Side-chain choices for a minibinder against DsrE

This site on DsrE, a putative bacterial sulfurtransferase, poses a mixed chemical problem. A binder must cover a largely nonpolar helix and the strands beside it, while also accommodating the polar side chains and exposed backbone of the surrounding loops. The starting design is a 67-residue minibinder that meets this surface with two helices. All structures and binding outcomes described here are computed, not measured.

Target sequence: MKFALQINEGPYQHQASDSAYQFAKAALEKGHEIFRVFFYHDGVNNSTRLTTPPQDDRHIVNRWAELAEQYELDMVVCVAAAQRRGIVDEGEASRNGKDATNIHPKFRISGLGQLVEAAIQADRLVVFGD

Starting design: GMAERRRRAEHLKNRFIRKVNSGKITDERLITRMIQMLVELFRAIARGDDALADALEAEFREILNAN

Predicted structure:
Amino acid sequence: MKFALQINEGPYQHQASDSAYQFAKAALEKGHEIFRVFFYHDGVNNSTRLTTPPQDDRHIVNRWAELAEQYELDMVVCVAAAQRRGIVDEGEASRNGKDATNIHPKFRISGLGQLVEAAIQADRLVVFGD
Amino acid sequence: GMAERRRRAEHLKNRFIRKVNSGKITDERLITRMIQMLVELFRAIARGDDALADALEAEFREILNAN
Repeated sequence: MKFALQINEGPYQHQASDSAYQFAKAALEKGHEIFRVFFYHDGVNNSTRLTTPPQDDRHIVNRWAELAEQYELDMVVCVAAAQRRGIVDEGEASRNGKDATNIHPKFRISGLGQLVEAAIQADRLVVFGD
Repeated sequence: GMAERRRRAEHLKNRFIRKVNSGKITDERLITRMIQMLVELFRAIARGDDALADALEAEFREILNAN
């Protein structure tokens, strides 16, 4: 089965990101396909390389990056939500005069059209969080 | 036919995306509902369910026009 995943919540305040990760890992291990993982709203906070979780917590951003490396996942961060929340890639830094970037290199910033196309092309869109 | 319905659906999709990006539509539940309507619209067009496609197109356009 081909899935599209939409993640609306940040990595440490709610369970949605961890639930999405566990779903993605299990689906991929069972031979399903994940067409795209789209991080929307507060979910864009899953893409910063700059968080440092407490010692006994999972490093959710690194876990997503490792899964993407292993299975070549297309991990997309909503541009509008990123702008409002300070998630910055090289392009955003250049266009808006930012002096740093914080996006993990396994994530790419793009528009809502990437979520809509994935939802249409996948067999199912699974939404994590509100 | 199918090609024309698909073209109209693509235009509605682009209108929706522009309204979300410009901040005219901000309600997360409404955005989720509208994405689901687009998915159903494209699937109805693909299977030739013209009655459902026309109904979904009309409802989607009404929501866009109201926002």

Each candidate is made from, and compared with, the working design, meaning the best one so far. Residues belong to the binder unless identified as the target's.

1. I17F deserves a look because it is predicted to impair binding severely. I17, on helix 1, rests against target G113 and V116. With phenylalanine there, the complex cannot be modeled with confidence, so the new contacts are unknown. The ring may be too bulky for a position so near the target helix. I17 stays.

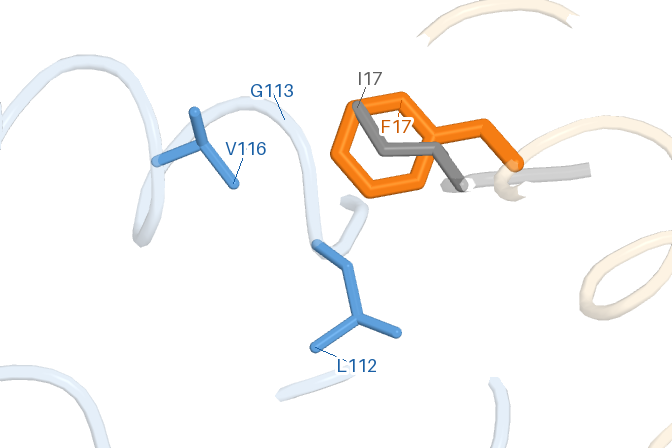
I17F is shown with the old side chain in gray, the new one in orange and target L112, G113 and V116 in blue. Only one of the repeated predictions is pictured each time, with dashes for its possible hydrogen bonds; a bond that most other predictions lack is treated as absent in the text.

2. The substitution modeled here is V39A, and it appears to enhance binding greatly. On helix 2, alanine meets target A119 and I120 just as valine does, while I17 loses contact with target G113. The contacts alone do not explain the gain, but alanine favors helices and may fit this spot with less crowding. V39A enters the working design.

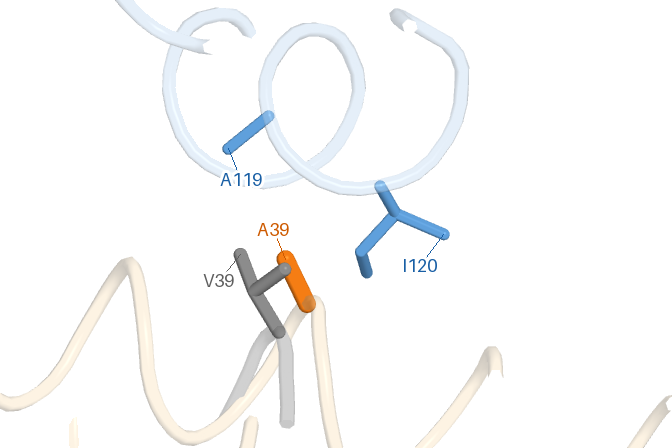
V39A is shown beside target A119 and I120.

3. For N21E with R43K, the predicted effect on binding is favorable. N21 on helix 1 only grazes target L112, and glutamate extends that light contact to target G111 and G113. On helix 2, R43 hydrogen-bonds to the backbone of target A119 and A122, whereas lysine bonds to that of A122 and D123. Lysine may suit this loop better, though neither substitution can be credited alone. Both are carried forward.

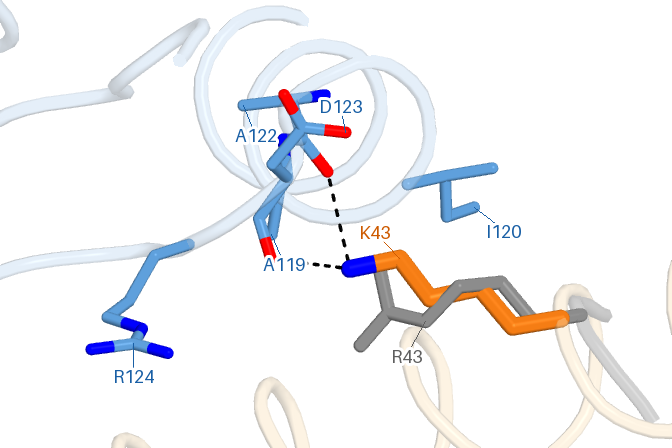
R43K is shown with target A119, I120, A122, D123 and R124.

4. E28Y with F42W is of interest because it leaves predicted binding about the same. On helix 2, E28 touches only target H41, while tyrosine also reaches target N8, Y40 and D130 and hydrogen-bonds to the D130 backbone. W42 lies against target I120, as F42 does. R29 gains a bond to the target D130 backbone, but K43 loses its bond to target A122. The added contacts bring no net benefit, and neither substitution is kept.

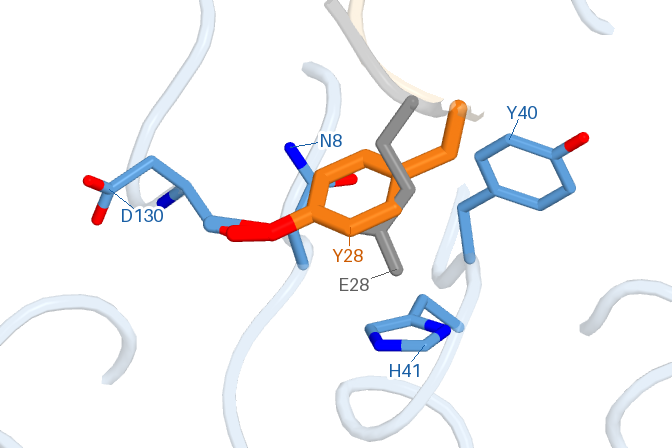
E28Y is shown among target N8, Y40, H41 and D130.

5. This candidate models T32Y with Q36K, and the pair appears to impair binding. Both positions face the target's strands from helix 2. T32 only brushes target Q6 and V127, and tyrosine presses more fully on V127, while lysine loosens the contact that Q36 has with target L125. Either the ring's bulk or the new charge could be responsible. Both are dropped.

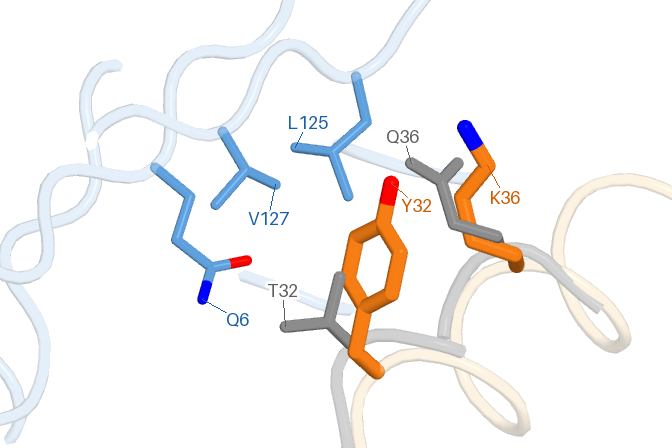
T32Y and Q36K are shown opposite target Q6, L125 and V127.

6. For E28Y with Q36E, the computed effect on binding is essentially null. Tyrosine again reaches beyond target H41, adding target N8 and D130 and a bond to the D130 backbone. E36 only skims target L125 and V127, and T32 gains a hydrogen bond to target Q6. Gains and losses may cancel, or each may matter little. The working design is unchanged.

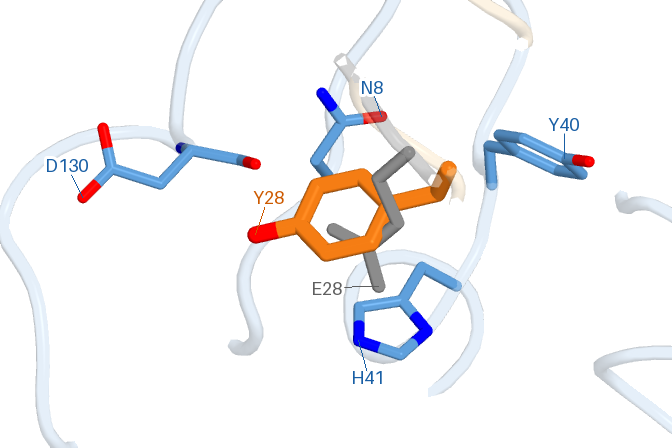
E28Y is drawn with target N8, Y40, H41 and D130.

7. I35V with Q36F merits attention because it hardly moves predicted binding. On helix 2, the shorter valine retains the contact of I35 with target L115. Phenylalanine covers target V127 as well as the L125 that Q36 already meets. More nonpolar contact over this strand offers no evident advantage in this pairing, and neither substitution is adopted.

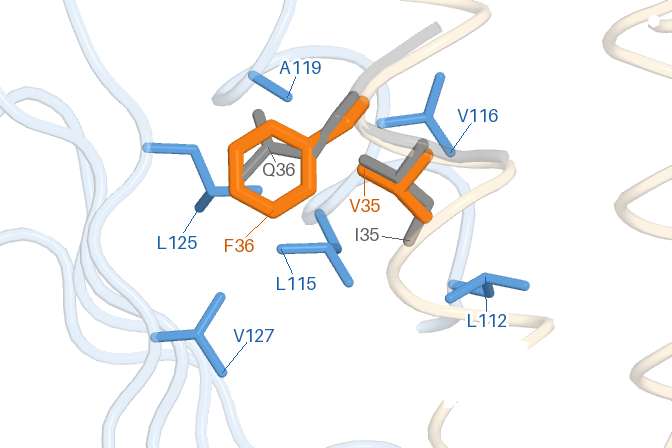
I35V and Q36F are shown with target L112, L115, V116, A119, L125 and V127.

8. The model here carries V20L, which appears to weaken binding. Both side chains sit against target L112 from helix 1. Elsewhere, K13 leaves target V116 for I120 and forms a salt bridge with target E117. The longer leucine may shift how helix 1 is seated, at a cost that the salt bridge does not repay. V20 stays.

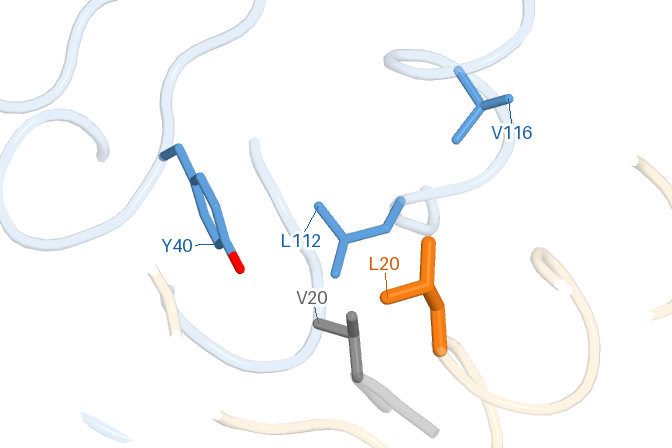
V20L is shown near target Y40, L112 and V116.

9. For R29H with K43V, the predicted effect on binding is strongly unfavorable. Position 29, on helix 2, has no stable contact with the target as either residue. Valine at 43 cannot replace lysine's hydrogen bonds to the backbone of target A122 and D123, and makes no lasting contact of its own. That loss is the likelier cause, although the substitutions are not separated. Both are set aside.

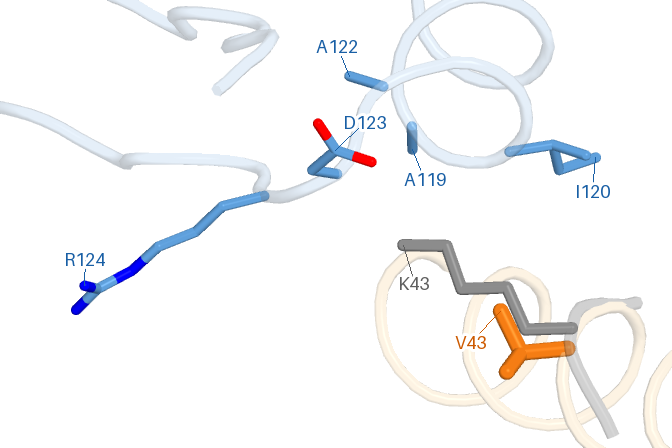
K43V is shown with target A119, I120, A122, D123 and R124.

10. R7E with A39V is worth examining because it is predicted to impair binding sharply. Position 7, on helix 1, has no consistent target contact before or after. A39 touches target A119, and valine adds target I120. The result agrees with candidate 2 and suggests that valine crowds this spot, though the charge reversal at 7 may contribute. Neither is kept.

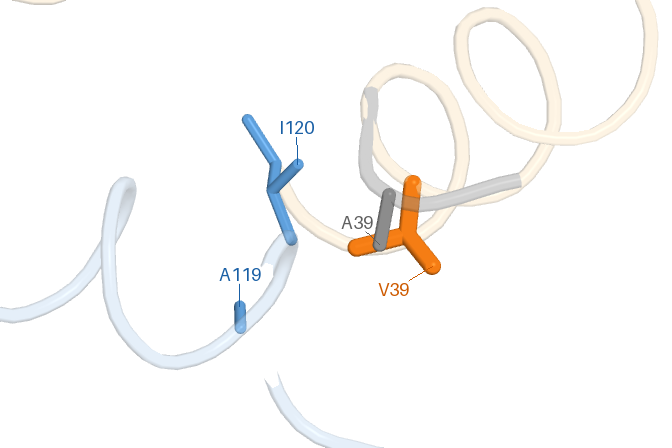
A39V is shown beside target A119 and I120.

11. Modeled together, E21D and A39V appear to weaken binding greatly. Aspartate keeps faint contact with target G111 and L112 but not G113, and valine, like alanine, meets target A119. K43 loses both backbone hydrogen bonds, while E28 gains a hydrogen bond to target H41. Valine may hold helix 2 away from the target loop, but a cost from E21D cannot be excluded. E21 and A39 remain.

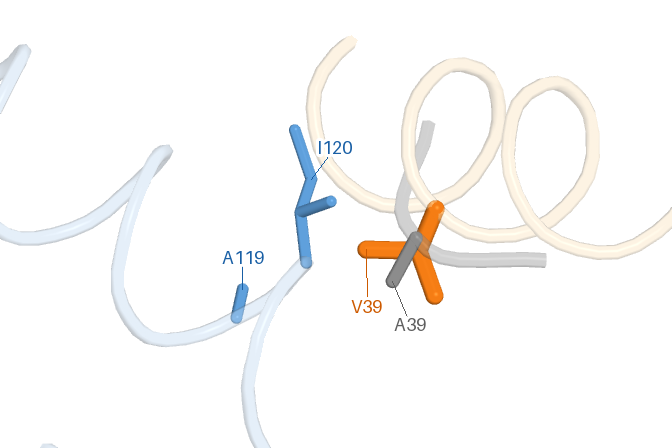
A39V is drawn against target A119 and I120.

12. For I35V alone, the computed effect on binding is about neutral. Valine keeps the contact with target L115 and adds target V116, while F16 settles against target L112 and T32 bonds to target Q6. As candidate 7 suggests, either branched aliphatic residue seems adequate on this nonpolar patch. The working design retains I35.

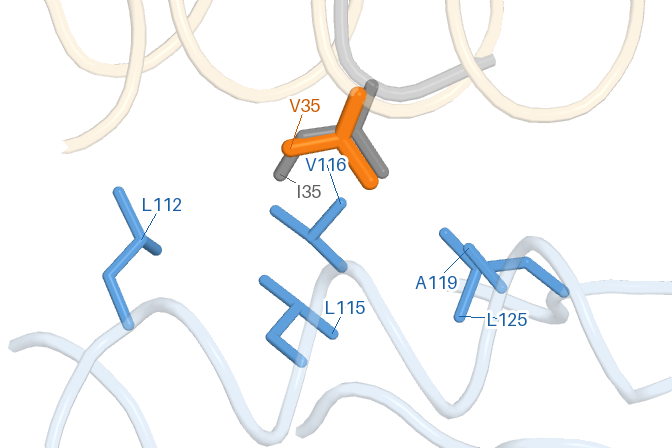
I35V is shown with target L112, L115, V116, A119 and L125.

13. E28H deserves a look because it leaves predicted binding roughly where it is. Histidine, like glutamate, rests only on target H41. T32 gains a hydrogen bond to target Q6 and contact with target V127, and I35 reaches target V116. Exchanging the acid for a polar ring seems to offer little, and E28H is not adopted.

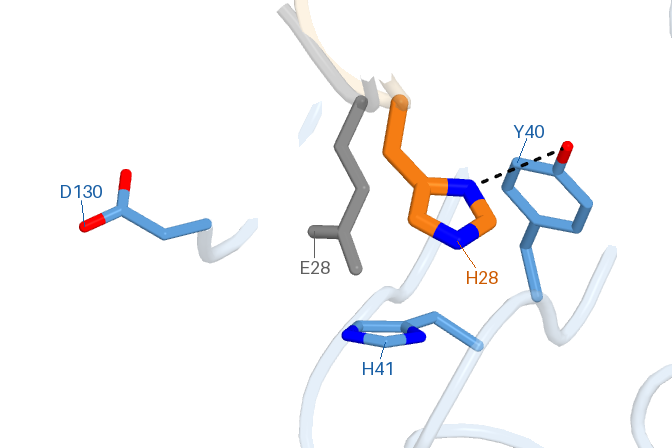
E28H is shown near target Y40, H41 and D130.

14. The substitution modeled here is E28L, and it appears to enhance binding. Where glutamate meets only target H41, leucine nestles among target N8, Y40, H41 and D130. T32 and I35 gain the same contacts as with E28H, so those are unlikely to explain the improvement. Tyrosine can reach the same four target residues without a net gain, which suggests that leucine's compact, nonpolar shape matters. E28L joins the working design.

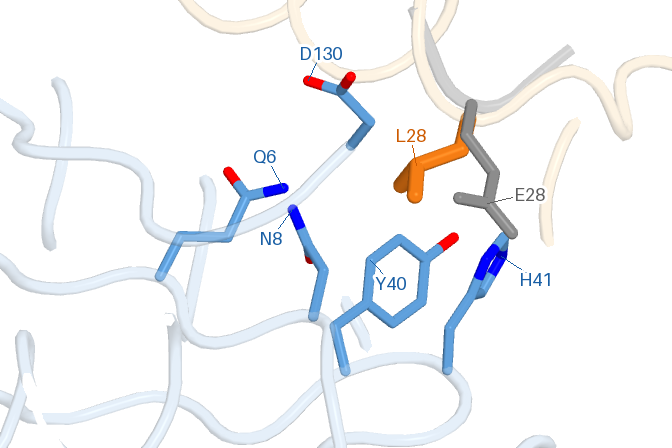
E28L is shown among target Q6, N8, Y40, H41 and D130.

15. For F16M with T32F, the predicted effect on binding is strongly unfavorable. On helix 1, methionine grazes target L112 and V116 much as F16 does. F32 keeps the contact with target V127 and adds target L125, but gives up the hydrogen bond to target Q6, and Q36 loses its hold on target L125. With candidate 5, this suggests that rings fit poorly at 32, though neither candidate isolates that change. Both substitutions are dropped.

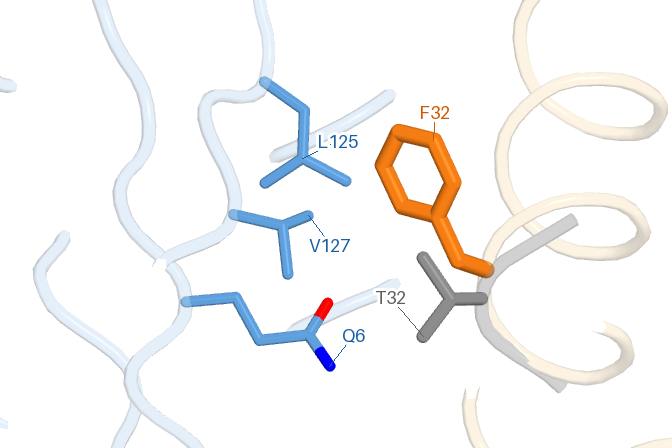
T32F is shown opposite target Q6, L125 and V127.

16. E21F is of interest because it is predicted to impair binding. Glutamate lightly touches target G111 and L112, whereas phenylalanine finds no stable contact, and Q36 again parts from target L125. This edge position probably leaves the ring exposed to water, where a polar residue is better suited. E21 stays.

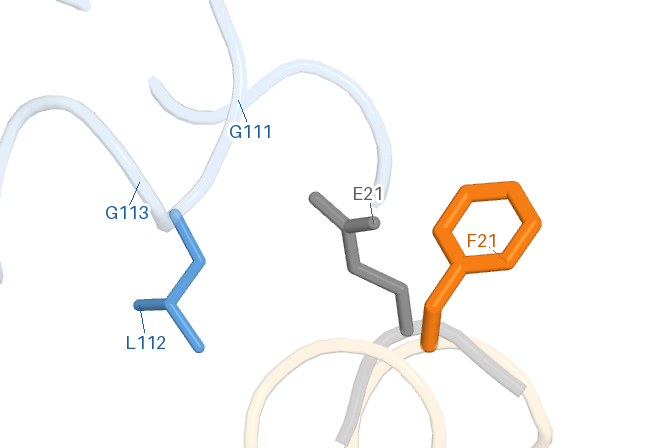
E21F is shown near target G111, L112 and G113.

The best design overall is candidate 14, which carries N21E, E28L, V39A and R43K. Its predicted binding is far better than that of the starting design, and its interface is modeled with confidence.

Final design: GMAERRRRAEHLKNRFIRKVESGKITDLRLITRMIQMLAELFKAIARGDDALADALEAEFREILNAN

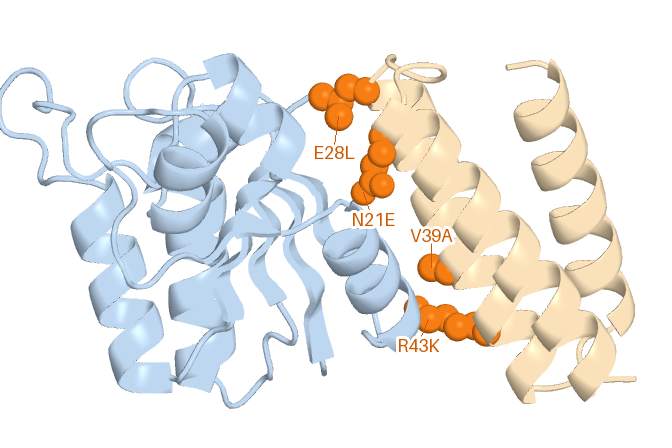
The whole final complex is shown with the target in pale blue, the binder in pale orange and the side chains that differ from the start as orange spheres.

The predictions favor a binder whose helix 2 carries most of the interface with closely fitting side chains. The clearest preferences are alanine at 39, against target A119, and leucine at 28, among target N8, Y40, H41 and D130. Paired substitutions also point to a long hydrogen-bond donor such as lysine at 43, for the backbone of target A122 and D123, and a small polar residue such as threonine at 32, beside target Q6 and V127. Isoleucine or valine serves at 35, over target L115, while I31, Q36 and F42 cover target Y40, L125 and I120, respectively.

On helix 1, the predictions favor keeping I17 alongside K13 on target V116, V20 on target L112, and a polar residue such as glutamate at 21. They argue against valine at 39, phenylalanine at 17 or 21 and leucine at 20, and less directly against aromatic rings at 32 and valine at 43. On this surface, a larger side chain or a wider set of contacts is no assurance of better predicted binding.